The starting design was a nanobody modelled against the DUF4265 domain-containing protein of Corynebacterium nuruki, with CDR2 lying along one of the target's strands and CDR3 reaching between another strand and a helix. All structures and binding outcomes here are computational predictions, not experimental measurements.

Target sequence: MQNSGHDSTATTVTVPVDGIPGVGSETLAASCLGGARFVVRSVPCAATDVALGDIVECVTVDGRPHLDRVLVRGGGSTLRIAVEDDDPLVYRRIVEGLTAAGCAVEAVGARMLAVGVPADAPREGLDLLVDQWREGGSVLVAPGYTHPGTTGK

Starting nanobody: QVQLQESGGGLEQPGGSLRLSCATSGVLVSDANVGWYRQAPGKQRELVATFLRTGSALYADFVEGRFTISRDNAKNTVYLQMNGLRPEDTAVYYCHARRGSVYDPESYTYWGQGTQVTVSS

Structure prediction before any mutation:
């Protein structure tokens, strides 16, 4: 008999990853809303088509939810940042700046950050800081999901 | 000192299962990314799966849903459940840990000594 422990334990949603060599999928922490619908509860570190806070619809594969499509965008975006500067104070200031802007920041690999940018982030100031870091050689930036309409507002 | 002790490797038949364990000391697995790499003879070491401190996980494309990584914070241990084993999964499997908070730029990486997984052809 299938028990309900699957629903009462950590719930995850599997997302396919394309375009990152060697990585085929990512599981994201999620909250079940009922039926086949989930809210994404972790920053995507590799997936590019979903963001923290999005509501997704899943299909069941081998008893586990797999992302089928995003139903409702939560307004968040994802950045992936490689910190190139060896100075630990520069690294710390980058993390502090992202956190002060309200971003969720997760360390992935050596000096690699997955960044969840909330819908209400002060995007003009944040984008300027990220551009300054990139132009100054302190970071390399790869976008994940970029929510439309966040620029210029 | 961070130490990683792998166990659970062995010989299996195609389609069989193994559960690898990485018992960790010197760092909390909840404060680290802990995962598995493998190296077959004549090949470069490659990612299999890694469990991020956030509860998310990344999987290599060749895993194709057959392996599941999990973490038990109380036992300070990370597991790799390997189902549907194939001869090409034959390799030495290494536990790998990256230690440090998001505010700490030092990437301290540690490797276990490896455990052999052999799947008969």
């Amino acid at each position: 008999m299938q028990n309900s422990g699957h629903d009462s334990t950590a719930t995850t949603v599997t997302v396919p990853v394309d375009g990152i060599p060697g990585v085929g999928s990512e599981t994201l922490a999620a909250s079940c809303l009922g039926g086949a619908r989930f809210v994404v509860r972790s920053v995507p570190c590799a997936a590019t088509d979903v963001a923290l806070g999005d509501i997704v619809e899943c299909v069941t594969v081998d008893g586990r939810p797999h992302l089928d499509r995003v139903l409702v965008r939560g307004g968040g975006s994802t950045l992936r940042i490689a910190v190139e500067d060896d100075d630990p104070l520069v690294y710390r200031r980058i993390v502090e700046g992202l956190t002060a802007a309200g971003c969720a920041v997760e360390a992935v690999g050596a000096r690699m950050l997955a960044v969840g940018v909330p819908a209400d982030a002060p995007r003009e100031g944040l984008d300027l800081l990220v551009d300054q870091w990139r132009e100054g050689g302190s970071v390399l930036v790869a976008p994940g999901y970029t929510h439309p309409g966040t620029t210029g507002k | 000192q961070v130490q990683l002790q792998e166990s659970g490797g062995g010989l299996e038949q195609p389609g069989g299962s193994l559960r690898l364990s990485c018992a960790t000391s010197g760092v909390l697995v909840s404060d680290a990314n802990v995962g598995w790499y493998r190296q077959a003879p004549g090949k470069q070491r490659e990612l299999v799966a890694t469990f991020l401190r956030t509860g998310s996980a990344l999987y290599a494309d060749f895993v194709e849903g057959r392996f599941t990584i999990s973490r038990d914070n109380a036992k300070n241990t990370v597991y790799l459940q390997m189902n549907g084993l194939r001869p090409e999964d034959t390799a030495v499997y290494y536990c790998h840990a990256r230690r440090g908070s998001v505010y700490d730029p030092e990437s301290y990486t540690y490797w276990g000594q490896g455990t052999q997984v052999t799947v008969s052809s």

Residues are numbered sequentially along each chain, not by an antibody scheme. The binder's Ala57, Tyr59 and Asp61 paired their backbones with the target between Gly22 and Thr27. Nearby, binder Leu52 rested against target Cys45, and binder Arg53 formed a salt bridge with target Glu106. From CDR1, Asn33 hydrogen-bonded to the backbone of target Ala107, while CDR3 residues Val102, Tyr103 and Pro105 met the helix carrying target Tyr91 and Val95.

The first mutant combined Ser56 to Asn, Tyr59 to Leu and Pro105 to Lys, and binding was expected to be much weaker. Ser56 had hydrogen-bonded to target Thr27 and Ser42, the Tyr59 side chain had lain against target Thr27, and Pro105 against target Tyr91 and Arg111. The mutant could not be placed reliably on the target, and with both CDR2 and CDR3 altered, no one mutation could be blamed. The start remained the working design.

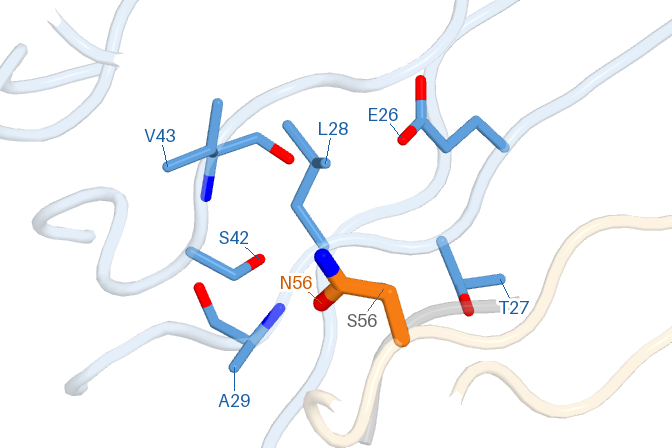
Binder Ser56 to Asn laid onto the earlier pose near target Thr27 and Ser42, with the old side chain gray, the new one orange and target residues blue. Only one of the repeated predictions is pictured each time, with dashes for its possible hydrogen bonds; only those that persist from model to model count as bonds in the text.

For Val102 to Ile with Tyr108 to Arg, the predicted effect was far weaker binding. Val102 had nestled among target Val95, Val105, Glu106 and Ala107, whereas Tyr108 had made no lasting contact. No trustworthy pose emerged. Isoleucine may have fitted poorly, or arginine may have disturbed the loop, but the two could not be separated, and both were dropped.

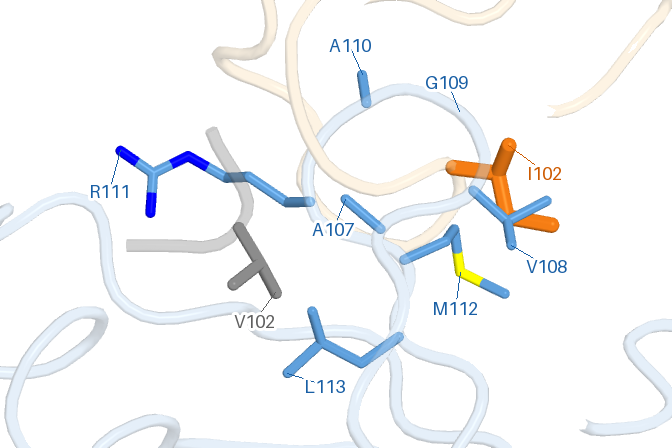
Binder Val102 to Ile laid onto the earlier pose, with target Ala107 through Leu113.

Next came Leu58 to His, Tyr59 to Val and Pro105 to Arg, and predicted binding fell. The nanobody settled in a different pose. His58 touched target Leu128 where the leucine had touched Glu26, Val59 lost the backbone pairing with target Gly24 and Ser25, and Arg105 only grazed target Thr48, Asp49 and Gly144. The new arrangement apparently offered less than the original, and the working design stood.

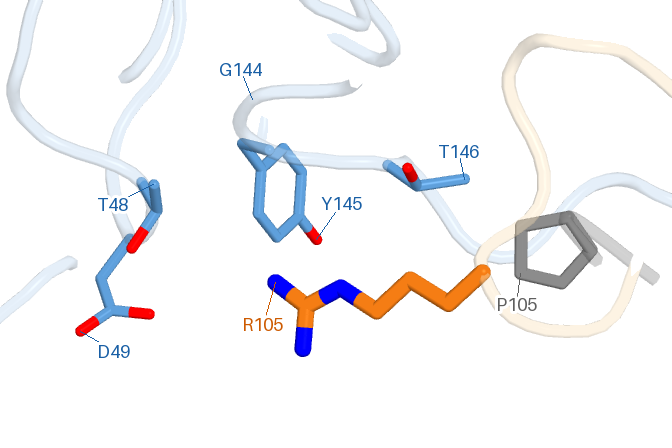
Binder Pro105 to Arg near target Thr48, Asp49 and Gly144, with the old binder laid onto the new pose.

Judged against the working design, Gly100 to Val sharply diminished predicted binding. The glycine had no consistent contact to lose, yet the mutant found no dependable pose and was discarded. Perhaps CDR3, as it then stood, could not accommodate a branched side chain there.

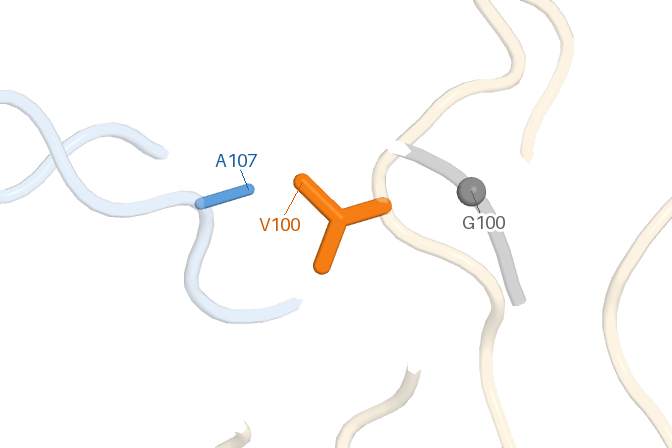
Binder Gly100 to Val laid onto the earlier pose beside target Ala107.

With Ser56 to Thr, Leu58 to Lys and Ser107 to Ile, computed affinity was badly compromised. Ser56 had supplied hydrogen bonds and Leu58 had leaned on target Glu26, while Ser107 had been unengaged. Lysine beside a glutamate might look attractive, but no convincing complex formed, so there were no new contacts to assess. None of these mutations was kept.

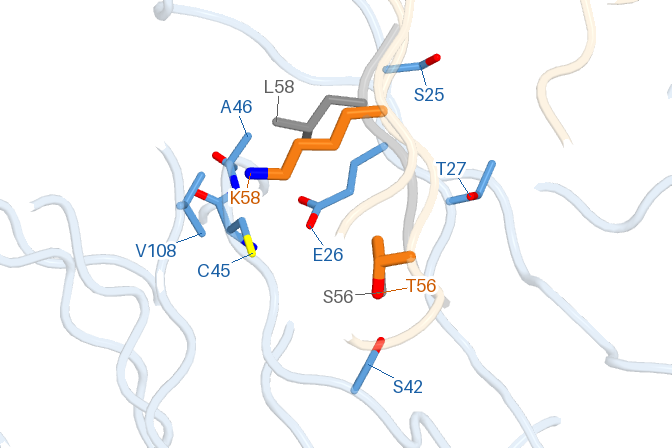
Binder Leu58 to Lys and Ser56 to Thr laid onto the earlier pose near target Glu26, Thr27 and Ser42.

Given Tyr108 to Pro, the binder was predicted to bind more readily. Neither residue held a contact with the target. Elsewhere, binder Asn73 gained a hydrogen bond to target Asp7, Arg98 came against target Ala110, and Tyr103 let go of target Glu96. Proline restricts the backbone, so it may have helped indirectly by steadying CDR3. This mutant became the working design.

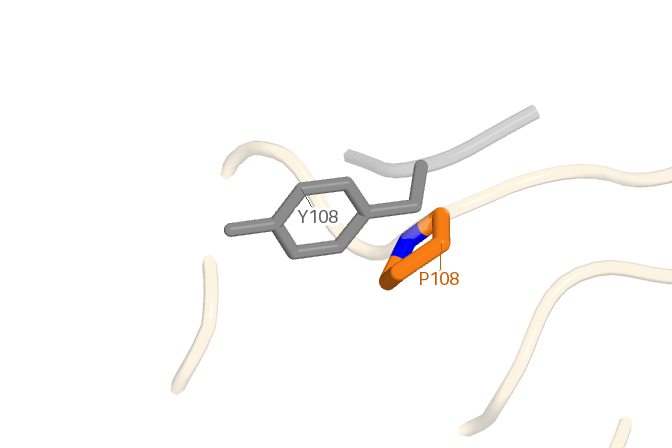
Binder Tyr108 to Pro, with no target residue close enough to be drawn.

Thr54 to Ala with Tyr103 to Trp was expected to make binding weaker. Threonine had sat against target Glu106, which alanine only brushed. Trp103 kept the contact with target Val95, reached Glu96 and made a backbone hydrogen bond to Arg92, while binder Asn73 lost target Asp7. The gains along the helix may not have repaid these losses, and the pair was set aside.

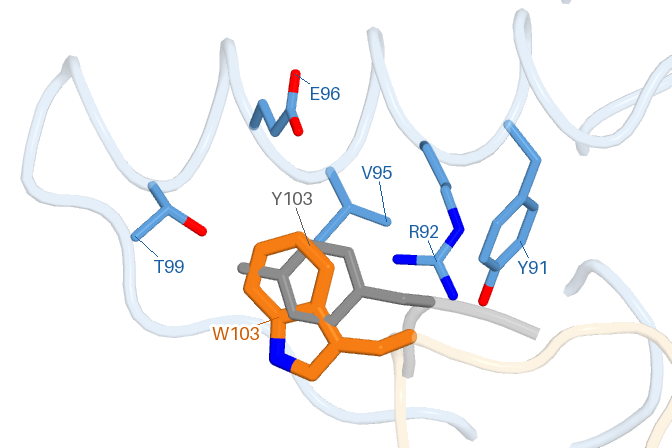
Binder Tyr103 to Trp beside target Arg92, Val95 and Glu96.

When Arg98 to Asn, Gly100 to Ala and Thr109 to Glu were made together, the predicted effect was stronger binding. Asn98 gave up arginine's contact with target Ala110 and just skimmed Gly109, and binder position 109 stayed clear of the target. Ala100, however, now rested on target Ala107 and Gly109. Binder Asn33 moved its hydrogen bond from the backbone of target Ala107 to that of Val108, Leu58 reached target Cys45, and Ser101 took over from Val102 the backbone hydrogen bond to target Tyr91. Binder Asn73 released target Asp7, suggesting that bond was dispensable. A closer fit along the strand was a plausible explanation, though no single mutation could be credited. All three entered the working design.

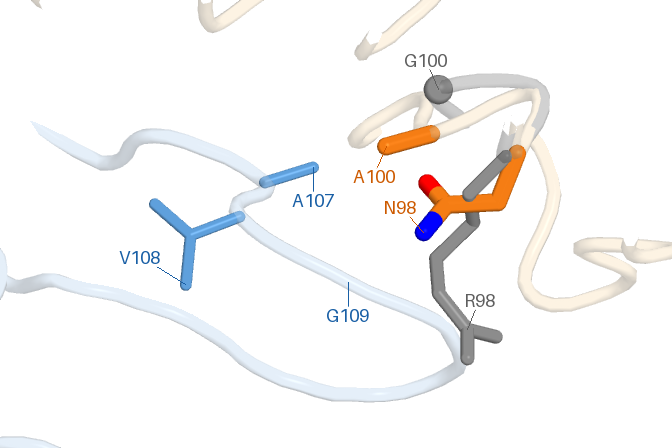
Binder Gly100 to Ala and Arg98 to Asn near target Ala107, Val108 and Gly109, with the old binder laid onto the new pose.

Ala57 to Pro was tried next, and modelled binding dropped steeply. The alanine's backbone had hydrogen-bonded with target Thr27, and the mutant yielded no reliable pose. Proline has no amide hydrogen to donate and fits strands poorly, so it probably broke the pairing between the chains. Alanine was retained.

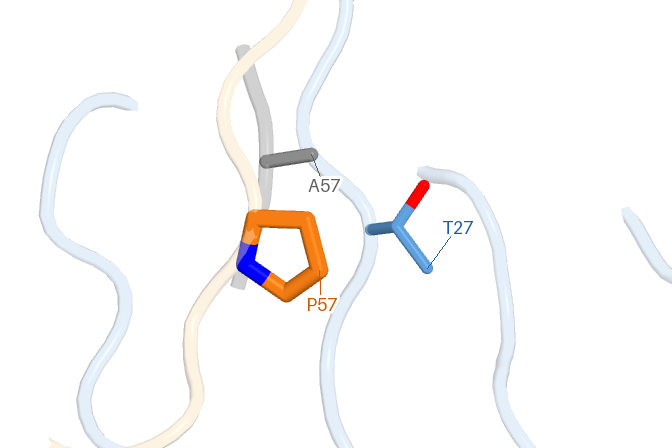
Binder Ala57 to Pro beside target Thr27.

Set against the working design, Ala100 to Val with Val102 to Leu improved predicted binding. Val100 still lay on target Ala107 and Gly109. Leu102 kept the contacts with target Val105, Glu106 and Ala107 and recovered Val95, bridging strand and helix. Better nonpolar filling may have outweighed binder Ser56 losing target Ser42 and Tyr59 slipping off target Thr27. Both mutations were carried forward. Valine at position 100 had fared very poorly in the starting design, so its effect seemed to depend on the rest of CDR3, now changed at several positions.

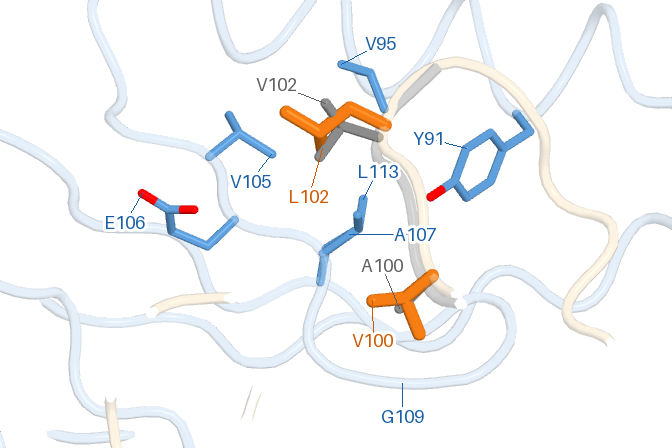
Binder Val102 to Leu and Ala100 to Val among target Val95, Val105, Ala107 and Gly109.

With Asn33 to Ser, computed affinity was compromised. Asparagine had hydrogen-bonded to the backbone of target Val108, which serine scarcely reached. Binder Ser56 regained target Ser42, but Leu58 lost a contact with target Val23. Serine was probably too short to do the same job in this pose, and asparagine stayed.

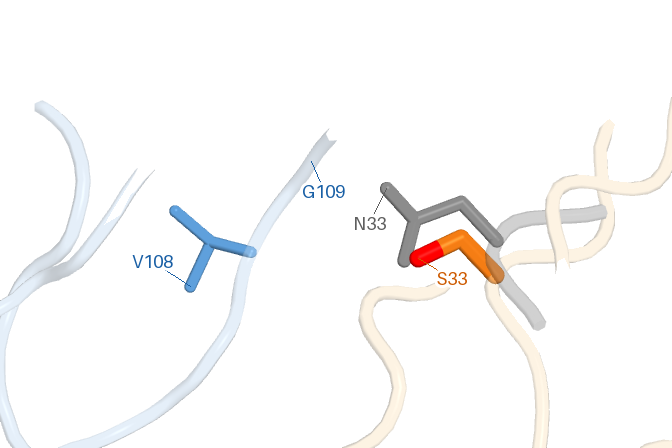
Binder Asn33 to Ser beside target Val108 and Gly109.

Carrying Thr54 to Ile, the binder was predicted to bind about as before. Isoleucine lay against target Glu106 just as threonine had, although binder Ser56 lost its hydrogen bond to the backbone of target Thr27. The threonine hydroxyl therefore seemed unnecessary, but with nothing gained, the working design was unchanged.

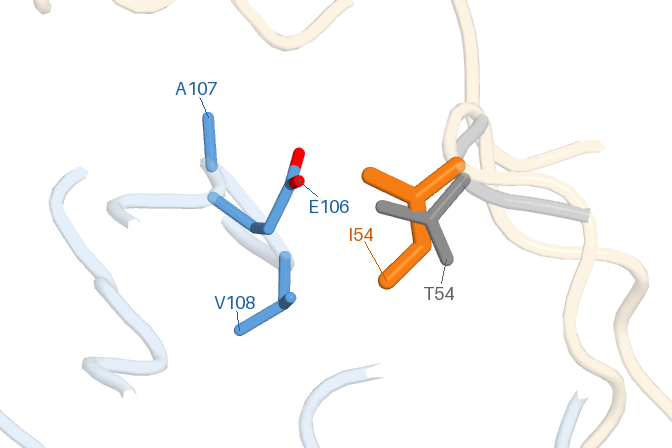
Binder Thr54 to Ile beside target Glu106, Ala107 and Val108.

Together, Asn33 to Ser, Leu52 to Lys and Pro105 to Ala were expected to make binding far weaker. The pose shifted. Lys52 traded leucine's contact with target Cys45 for salt bridges to Glu26 and Glu106 and a hydrogen bond to the Val43 backbone. Ser33 now bonded to the backbone of target Gly109, and binder Tyr37 and Thr54 also gained hydrogen bonds. Meanwhile, Ala105 lost proline's hold on target Pro88, Tyr91 and Arg111, Leu58 left target Cys45, and Val100 left target Gly109. The new polar contacts apparently could not replace the lost packing, and the mutant was not kept.

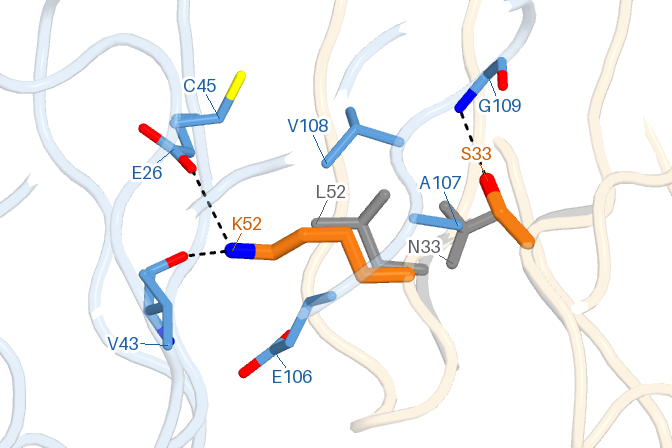
Binder Leu52 to Lys and Asn33 to Ser near target Glu26, Cys45, Glu106 and Gly109, with the old binder laid onto the new pose.

For Leu102 to Phe, the predicted effect was weaker binding. The ring still met target Val95, Val105 and Ala107 but no longer Glu106. New hydrogen bonds appeared from binder Arg53 to the backbone of target Ala107, and between the backbones of binder Pro105 and target Arg111. The contacts alone did not explain the outcome, though a rigid ring may suit this groove less well than leucine, which was retained.

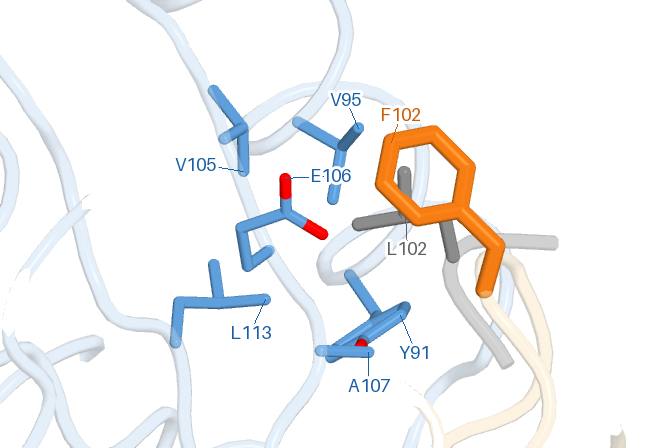
Binder Leu102 to Phe among target Val95, Val105, Glu106 and Ala107.

Another mutant combined Asn33 to Ser, Leu52 to Lys and Ser101 to Arg, and modelled binding fell a long way. The pose again shifted, with Lys52 forming a salt bridge to target Glu26 and Ser33 bonding to the backbone of target Gly109. Arg101 lacked the backbone hydrogen bond to target Tyr91, and once more Leu58 left target Cys45 and Val100 left target Gly109. Similar rearrangements in both Lys52 mutants suggested that the lysine drove the shift. The working design stood.

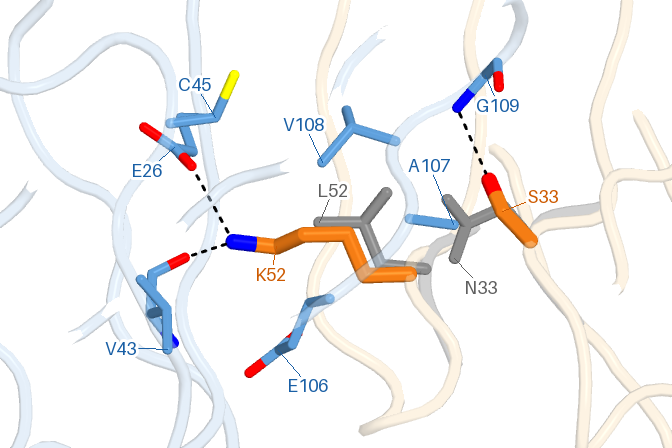
Binder Leu52 to Lys and Asn33 to Ser near target Glu26, Val43, Cys45 and Gly109, with the old binder laid onto the new pose.

Compared with the working design, Asn33 to Ser with Ser101 to Arg diminished predicted binding. The hydrogen bonds from these positions to target Val108 and Tyr91 disappeared, and Leu58 lost target Val23 and Cys45, although the binder's own Glu106 gained a salt bridge to target Arg111. Ser33 alone had also done worse, so arginine's share was unclear, and neither was kept. This was the preceding mutant without Lys52, and its smaller decline and unshifted pose pointed to the lysine as the source of the extra damage.

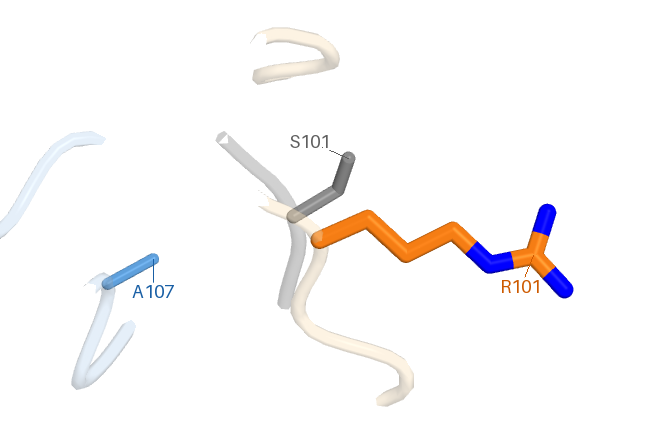
Binder Ser101 to Arg beside target Ala107.

The best design overall thus differed from the start by Arg98 to Asn, Gly100 to Val, Val102 to Leu, Tyr108 to Pro and Thr109 to Glu, all in CDR3. It was predicted to bind far better than the start, with a confidently modelled interface.

Final nanobody: QVQLQESGGGLEQPGGSLRLSCATSGVLVSDANVGWYRQAPGKQRELVATFLRTGSALYADFVEGRFTISRDNAKNTVYLQMNGLRPEDTAVYYCHANRVSLYDPESPEYWGQGTQVTVSS

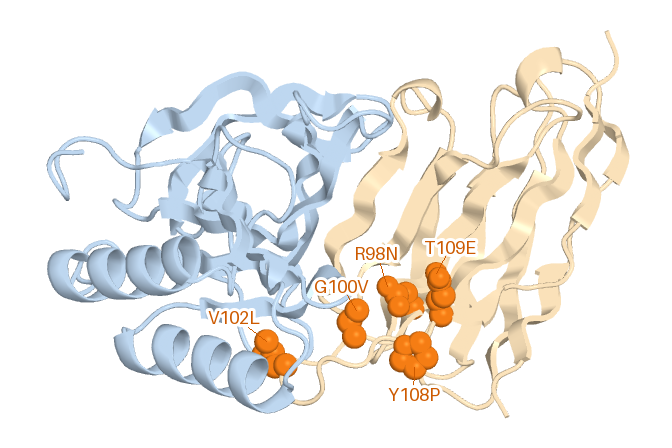
The whole final complex, with the target pale blue, the binder pale orange and side chains that differ from the start shown as orange spheres.

For this target, the predictions favored a binder that paired its backbone with target Gly22 to Thr27 through Ala57, Tyr59 and Asp61, with Leu52 and Leu58 covering target Cys45. Binder position 33 needed asparagine's reach to the target backbone. Beside target Glu106, binder Arg53 supplied a salt bridge, and position 54 accepted threonine or isoleucine. In CDR3, the favored arrangement put valine at 100 against target Ala107 and Gly109, leucine at 102 between strand and helix, and Ser101 and Pro105 at target Tyr91, with Pro108 possibly shaping the loop from outside the interface. The predictions argued against proline at binder position 57, serine at 33, phenylalanine at 102, valine at 100 in the otherwise unchanged starting loop, and lysine at 52, even when it found acidic partners. Mutants replacing Ser56, Leu58, Tyr59 or Pro105 also fared poorly, though those residues were only ever changed alongside others.